User: An arginine on one strand of this target, a polyketide cyclase from Streptomyces, lies against several residues of a nanobody's CDR3 loop. What surrounds it, and how is the nanobody arranged there?

Target sequence: MTATEHEIFVNVPVQNVWATLTDPAHRQRWYGAGELTVEVEEPMRTFAFRSGSGLVGFTLQIGPGGTRVLLRETERSPRDWDAALAEISEVAQSLS

Starting nanobody sequence: EVQLVESGGGLVQTGGSLRLSCTASGSISIFFFMGWYRQVPGTQYELVAGILKSGSPMYEDSVKGRFTISRDNAKNTLYLQMNSLKPEDTGMYYCAGWIFRDLSESWGQGTQVTVSS

Here is the predicted structure of the unmutated complex.
Amino acid sequence: MTATEHEIFVNVPVQNVWATLTDPAHRQRWYGAGELTVEVEEPMRTFAFRSGSGLVGFTLQIGPGGTRVLLRETERSPRDWDAALAEISEVAQSLS
Amino acid sequence: EVQLVESGGGLVQTGGSLRLSCTASGSISIFFFMGWYRQVPGTQYELVAGILKSGSPMYEDSVKGRFTISRDNAKNTLYLQMNSLKPEDTGMYYCAGWIFRDLSESWGQGTQVTVSS
Repeated sequence: MTATEHEIFVNVPVQNVWATLTDPAHRQRWYGAGELTVEVEEPMRTFAFRSGSGLVGFTLQIGPGGTRVLLRETERSPRDWDAALAEISEVAQSLS
Repeated sequence: EVQLVESGGGLVQTGGSLRLSCTASGSISIFFFMGWYRQVPGTQYELVAGILKSGSPMYEDSVKGRFTISRDNAKNTLYLQMNSLKPEDTGMYYCAGWIFRDLSESWGQGTQVTVSS
């Protein structure tokens, strides 16, 4: 298994995480300004977009008292996804 | 689980061509993204070419114009046509398929491509 993946759990409803991922205003915090080429948008479940010659995908799962957030890359990148996921967690919590 | 098997690798001279095939044990339409990856000893895996379920291809800059990825859903096969091969294209080539929604992926065992100078 050579896929790159990262996982966090955020003690918020899945709607908060979804808004954090899909609203451009919130995306500035964890990803940066600019356009995304979105390839998968399944509300409250999957959000994937083009990155380099591949894709970056987020998968959300409702868990006890919160939301599991899994990030996978089809090609490893130099981006610090641990830092980005920490920002996603902070923003999602601020929306409650 | 869908199994993937690569074929078509081999030894070829600089400037030559090879066509890699990746045959699936089931429908490849389940994969939103399929790709060819290569590994050169001492390096990380690199995505060489990818293709979306829609048929839209993506290429690493170093192979653009020389390699062509395609998929045939009726035959459950992914292809990589490699033209104008160079010694730096040498490596183990892997086929992979990705399903983001249920967090699964499938990988082949690889096929060796060796390009002699």

Model: That is the target's R72, and it forms a salt bridge with the binder's E105. Nearby, target L55 and T74 offer nonpolar surface to the binder's F33 and F100, while target E42 and R45 present opposite charges to binder R101. Both chains are numbered sequentially, without an antibody numbering scheme. Nothing here is measured: the structures and all effects on binding come from a model. Each variant is compared with the template, the best design so far, and every replacement is in the binder.

User: What does F32V+R101S do?

Model: It is predicted to improve binding and becomes the template. In CDR1, F32 lies against target E39, V40 and L55, whereas valine keeps only V40. In CDR3, serine gives up the salt bridge to target E42 but also removes a positive charge from beside target R45. Binder S56 loses its hydrogen bond to target R50. Lost contacts do not readily explain a gain, and neither replacement can be credited alone.

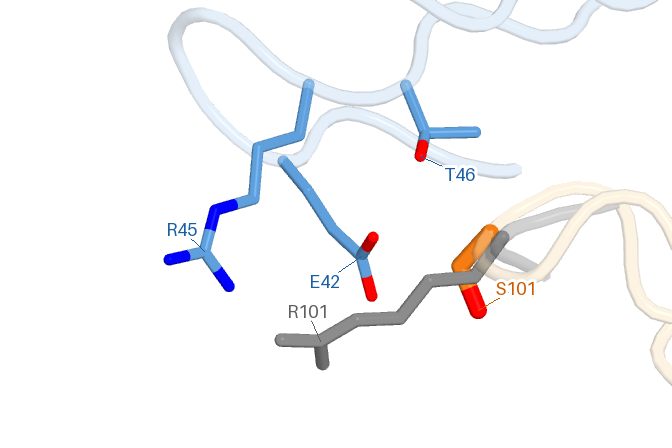
R101S near target E42, R45 and T46, with the old side chain gray, the new one orange and target residues blue. Dashes in these pictures mark polar contacts in a single prediction; the discussion ignores those that don't recur across predictions.

User: And F33I+W98F?

Model: Predicted binding is about the same, so the template stays. I33 keeps target G54 and L55 but lets go of T74, while F98 in CDR3 keeps target A3 and T74 but loses E73. Binder Y59 gains a backbone hydrogen bond to target S53, and binder W107 reaches target T2, which may offset the smaller hydrophobic side chains.

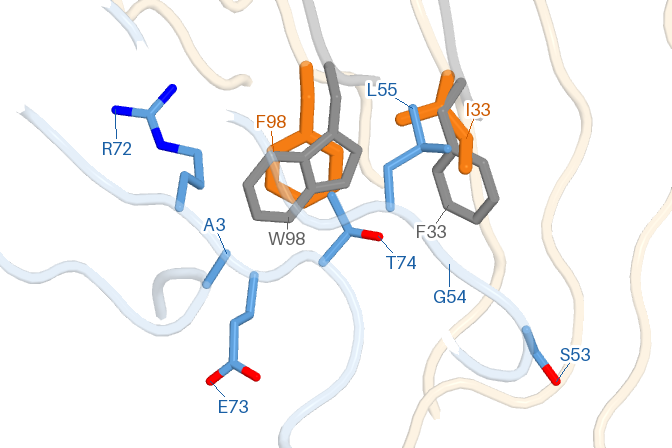
F33I+W98F with target A3, G54, L55, E73 and T74.

User: How does L52Q+E105Y fare?

Model: It comes out far behind in the prediction, with no reliable placement of the nanobody. In the template, L52 of CDR2 rests against target E39 and L55, and E105 pairs with target R72. Making the first polar and the second uncharged could undermine both contacts, but their shares cannot be separated.

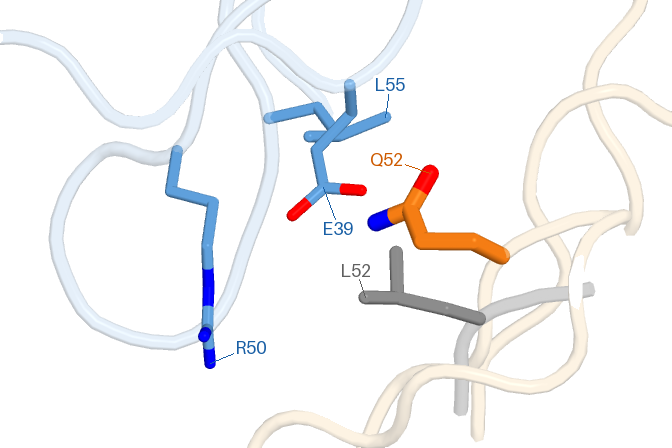
L52Q beside target E39, R50 and L55.

User: What about F100L+S101N?

Model: This pair is predicted to impair binding. F100 spreads across target L55, G57, R72 and T74, with a backbone hydrogen bond to T59, whereas leucine touches target V40 instead. N101 gains a backbone hydrogen bond to target T46, but binder E105 loses its bridge to R72. The loop appears to settle differently, perhaps for want of the flat ring.

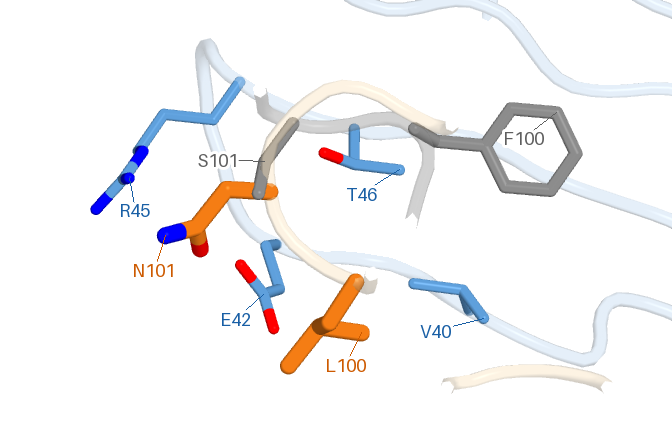
F100L+S101N near target V40, E42, R45 and T46, with the old binder overlaid on the new pose.

User: What happens with V32L alone?

Model: It falls behind the template in the prediction. Leucine keeps valine's contact with target V40 and adds L55, so the contacts do not explain the loss. A compact side chain may simply fit this spot more comfortably.

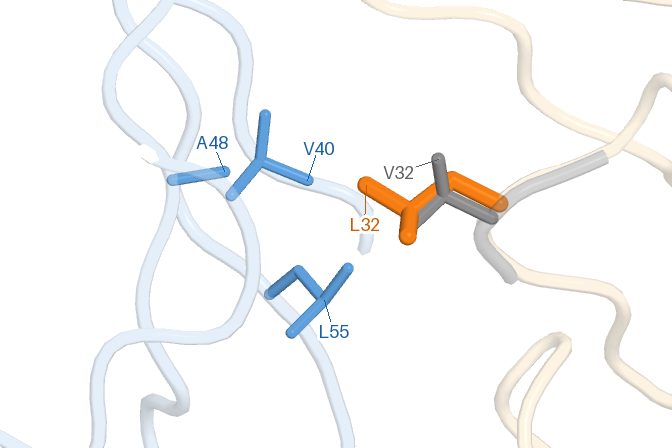
V32L beside target V40, A48 and L55.

User: What does F33W give?

Model: A large predicted loss of binding, and the model cannot settle on a complex. F33 sits against target G54, L55 and T74. Glycine has no side chain, so a ring there lies close to the target's backbone, and the bulkier indole may not have room.

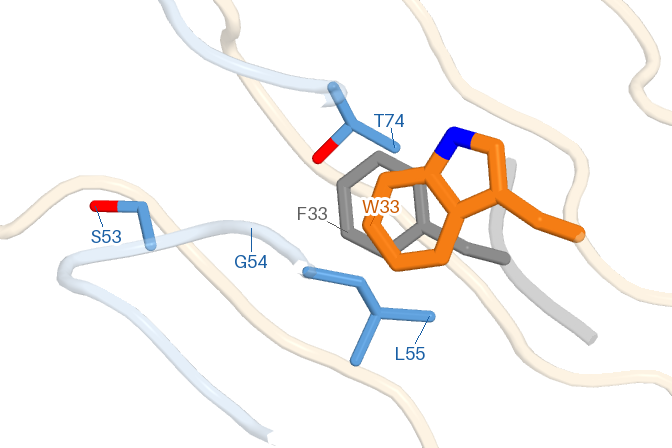
F33W with target S53, G54, L55 and T74.

User: And S101D?

Model: Aspartate is predicted to impair binding. Serine only grazes target E42, T46 and T59. D101 forms a salt bridge with target R45 but also brings its negative charge close to E42. That repulsion, or the cost of stripping water from a carboxylate, may outweigh the new bridge.

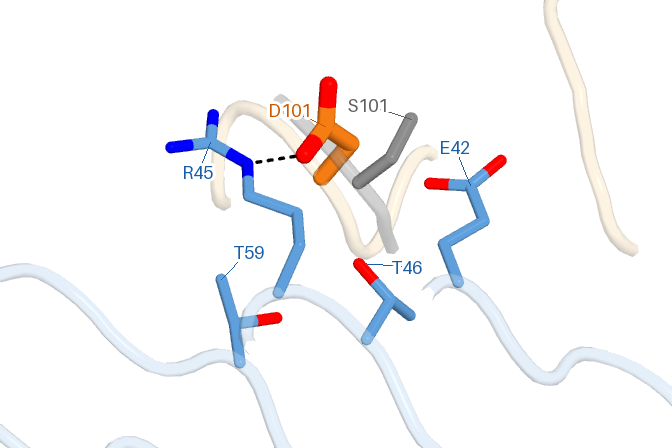
S101D among target E42, R45, T46 and T59.

User: How about S101R+L103A?

Model: This variant comes out ahead in the prediction and is the new template, with V32 retained. The restored arginine bridges to target E42 and lies along R45, despite their like charges. Further along CDR3, alanine gives up leucine's contact with target L70 but keeps T59 and the backbone hydrogen bond to R72. The smaller residue may let the loop accommodate arginine, though neither replacement is isolated here.

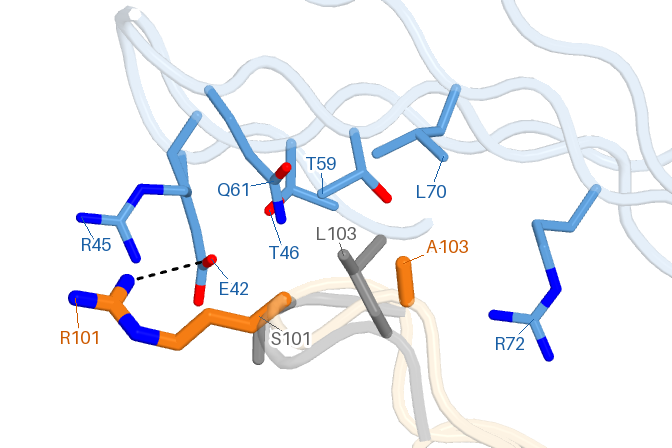
S101R+L103A with target E42, R45, T59, L70 and R72.

User: What comes of M58L+E105D?

Model: Predicted binding is impaired. In CDR2, leucine touches target S53 just as methionine does. The clearer change is at 105, where aspartate keeps the charge but, being shorter, hardly reaches target R72 and loses the salt bridge. Binder F100 and D102 gain backbone hydrogen bonds to R72, while A103 leaves target T59. Lost reach is a plausible cause, although M58L may contribute.

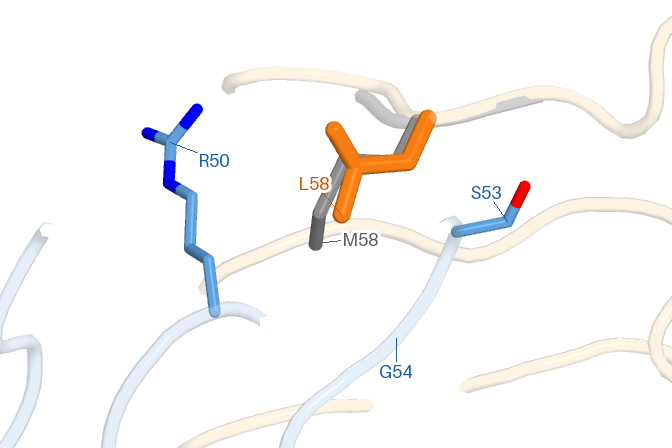
M58L near target R50, S53 and G54.

User: What does W98N do?

Model: It trails the template in the prediction. Tryptophan covers target R72, E73 and T74, whereas asparagine only brushes T2 and R72. New backbone hydrogen bonds, from binder F100 to target T46 and binder D102 to R72, apparently do not compensate. A small polar side chain probably leaves too much of this surface uncovered.

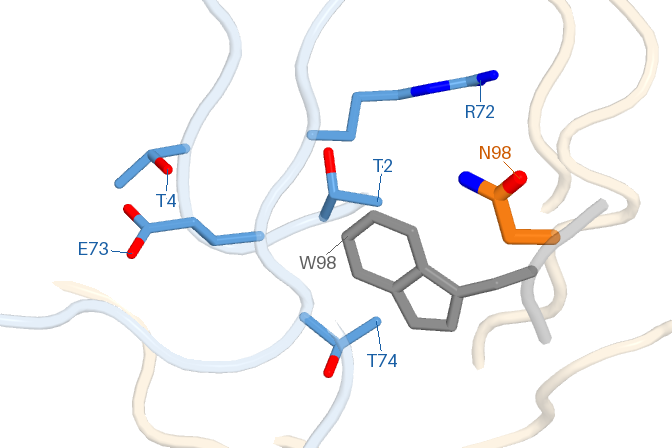
W98N with target T2, R72, E73 and T74.

User: And W98K+E105A?

Model: The pair is predicted to impair binding severely, and no dependable binding geometry emerges. Both original residues contact target R72. Lysine would put a positive charge near it in place of a ring, while alanine removes its negative partner. That combination looks unfavorable, but it is an inference from the template's contacts.

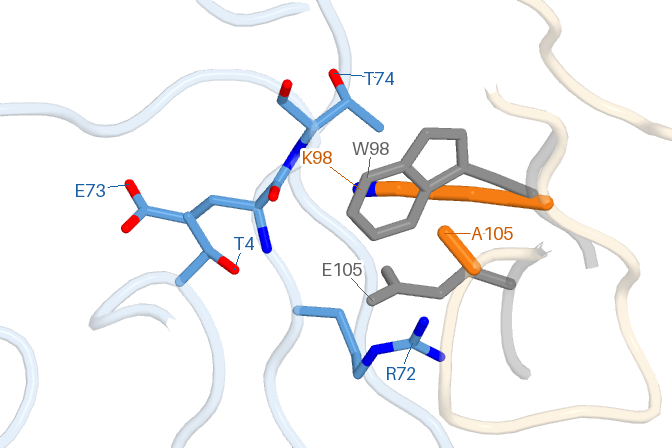
W98K+E105A near target R72, E73 and T74, with the variant overlaid on the template's pose.

User: How does L52G+R101S compare?

Model: It comes out far behind in the prediction. Glycine loses target L55 and only skims E39, although binder S54 gains a hydrogen bond to E39. Serine again gives up the bridge to target E42, and binder A103 loses target T59. Since an earlier template carries S101, suspicion falls on the missing leucine, but serine may also cost more now that 103 is alanine.

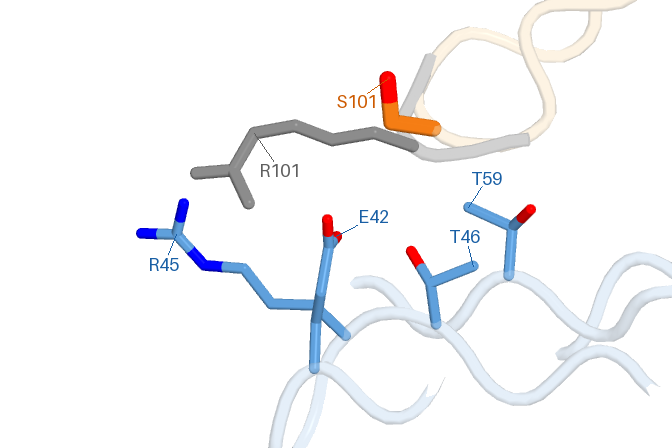
R101S beside target E42, R45, T46 and T59.

User: What about L52H+S104Y?

Model: The prediction puts it behind. Histidine keeps target L55 and trades E39 for R50, while tyrosine at 104 in CDR3 makes as little contact with target R72 as serine does. Binder V32 reaches target L55, but R101 no longer lies along target R45 and A103 leaves T59. The polar ring at 52 may be a poorer fit than leucine, or the bulk at 104 may disturb the loop.

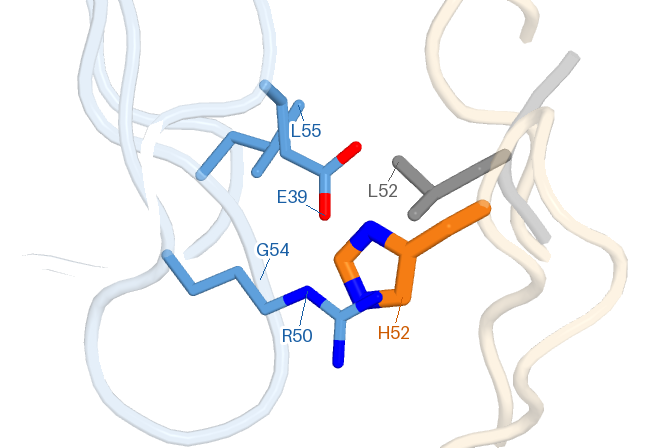
L52H with target E39, R50, G54 and L55.

User: What does F100L do by itself?

Model: It is predicted to impair binding on its own too. Leucine keeps target G57 and the backbone hydrogen bond to T59, but exchanges L55, R72 and T74 for V40 and T46. Binder R101 also loses its bridge to target E42. Hydrophobicity alone seems insufficient, and the ring probably helps position the loop.

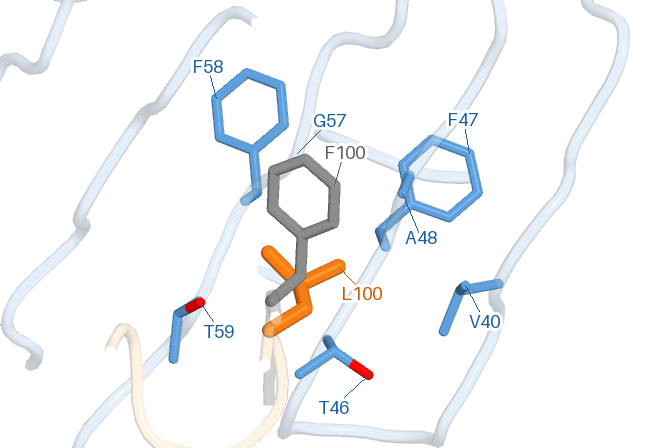
F100L among target V40, T46, G57 and T59.

User: And W98Y?

Model: Tyrosine is predicted to improve binding, and it joins the template. It keeps target T74 while giving up tryptophan's contacts with R72 and E73, and binder E105 now sits near the like charge of target E5. Those changes do not account for the gain. Given the asparagine result, the position may favor a ring, though not necessarily the largest.

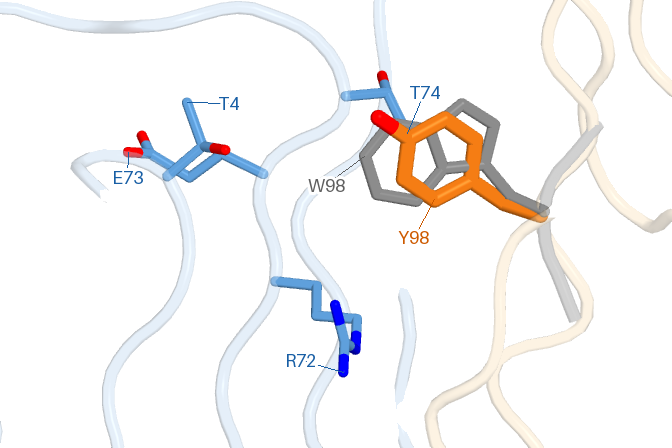
W98Y with target T4, R72, E73 and T74.

User: What happens with F33H?

Model: Predicted binding drops sharply, and the nanobody's position becomes uncertain. Histidine offers a smaller, more polar ring to target G54, L55 and T74. Tryptophan also fares badly, while isoleucine is tolerated alongside W98F, which suggests a need for a nonpolar side chain of moderate size.

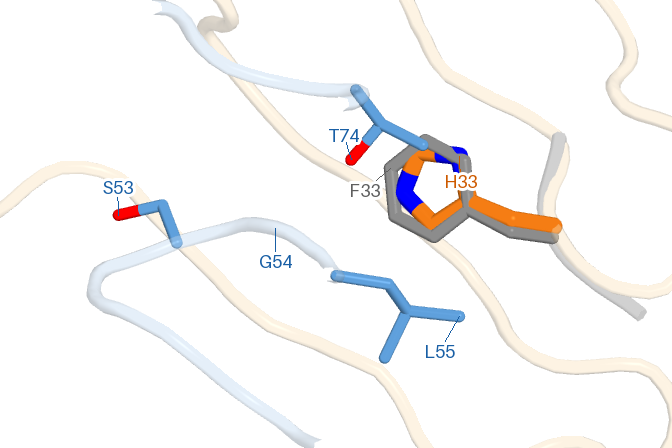
F33H beside target S53, G54, L55 and T74.

User: How does S104T+E105Y turn out?

Model: It lands far behind in the prediction. Threonine, like serine, scarcely meets target R72. Tyrosine rests against R72 and removes the like charge near target E5, but cannot form the salt bridge. Binder Q44 also loses a hydrogen bond to target R76, and A103 leaves target T59. Every variant lacking E105 fares worse, which points to the bridge, though each carries another replacement.

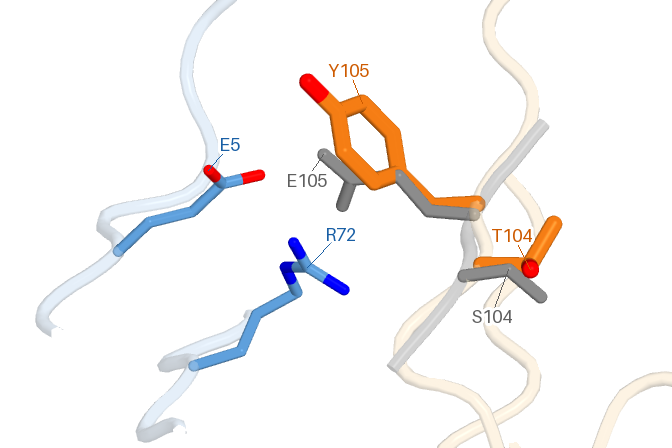
S104T+E105Y near target E5 and R72.

User: What about Y98F+R101Y?

Model: Together they are predicted to impair binding greatly. F98 keeps target T74 and adds A3. Y101 lies against target R45 and hydrogen-bonds to it, but the bridge to E42 is gone. Elsewhere, binder Y37 no longer rests against target T74, and the hydrogen bonds from binder Q44 to target R76 and binder Y59 to target S53 disappear. F98 is tolerated in an earlier pair, so Y101 is the likelier cause, although the lost hydroxyl at 98 may matter.

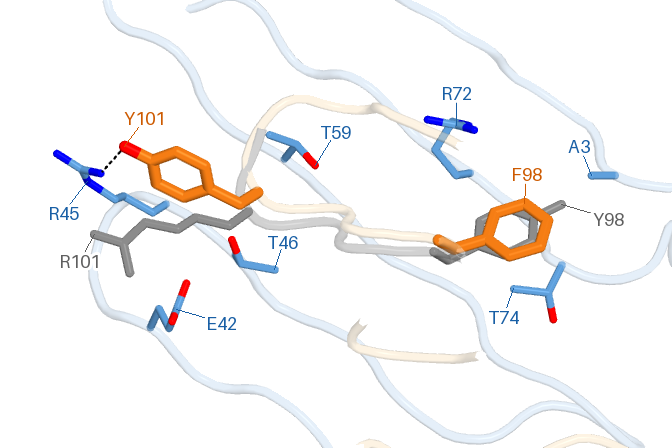
Y98F+R101Y with target A3, E42, R45 and T74.

User: And Y59R?

Model: It comes out ahead in the prediction and becomes the template. At this CDR2 position, tyrosine makes a backbone hydrogen bond to target S53, whereas arginine has only a glancing contact with it. The contacts offer no explanation, so any benefit may be indirect.

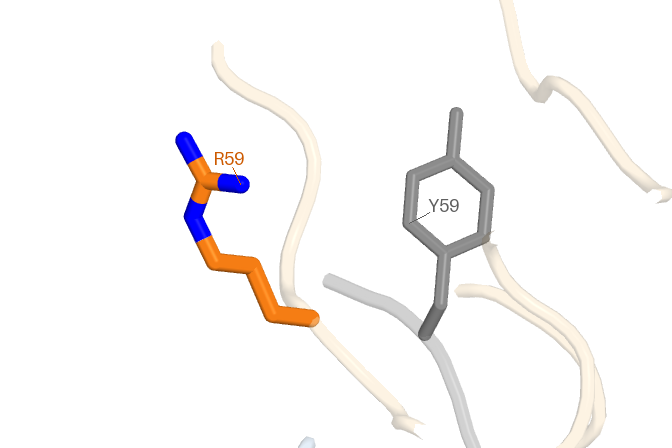
Y59R, with no target residue close enough to be drawn.

User: Which design is best overall?

Model: That latest template, which carries F32V+Y59R+W98Y+L103A relative to the start, with R101 restored. It is predicted to bind far better than the starting nanobody, and its interface is modelled with confidence.

Final nanobody sequence: EVQLVESGGGLVQTGGSLRLSCTASGSISIFVFMGWYRQVPGTQYELVAGILKSGSPMREDSVKGRFTISRDNAKNTLYLQMNSLKPEDTGMYYCAGYIFRDASESWGQGTQVTVSS

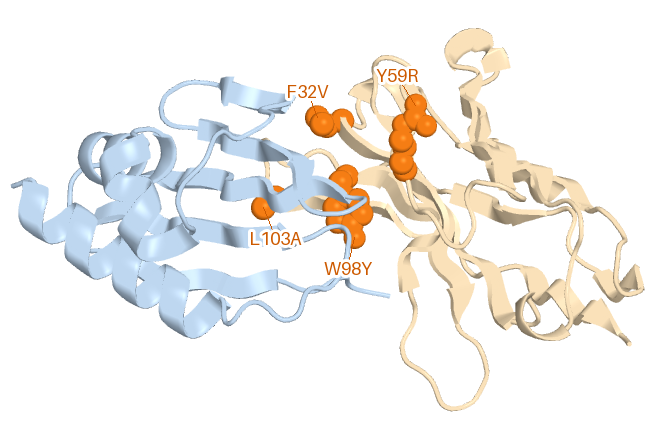
The whole final complex, with the target pale blue, the binder pale orange and side chains that differ from the start shown as orange spheres.

User: What does this target want from a binder?

Model: The predictions favor nonpolar cover around target L55, supplied by binder F33, L52 and F100, with a compact V32 against target V40. Target T74 is met by aromatic side chains, with tyrosine the preferred choice at binder 98. Target R72 appears to need the reach and charge of E105, and takes a backbone hydrogen bond from A103. Arginine at 101 pairs with target E42 and is favored together with that alanine. R59 is also favored, for unclear reasons.

The framework contributes in the final model as well, though no variant probes it. Binder Y37 and Q44 hydrogen-bond to target T74 and R76, while binder Y45, Y94 and W107 gather around the target's N-terminus.

The predictions argue against leucine at 32 or 100, tryptophan or histidine at 33, asparagine at 98 and aspartate at 101. With less certainty, because the evidence comes from pairs, they also disfavor replacing L52 or E105, or placing lysine at 98 or tyrosine at 101. Here they reward side chains of suitable size and polarity more than added contacts.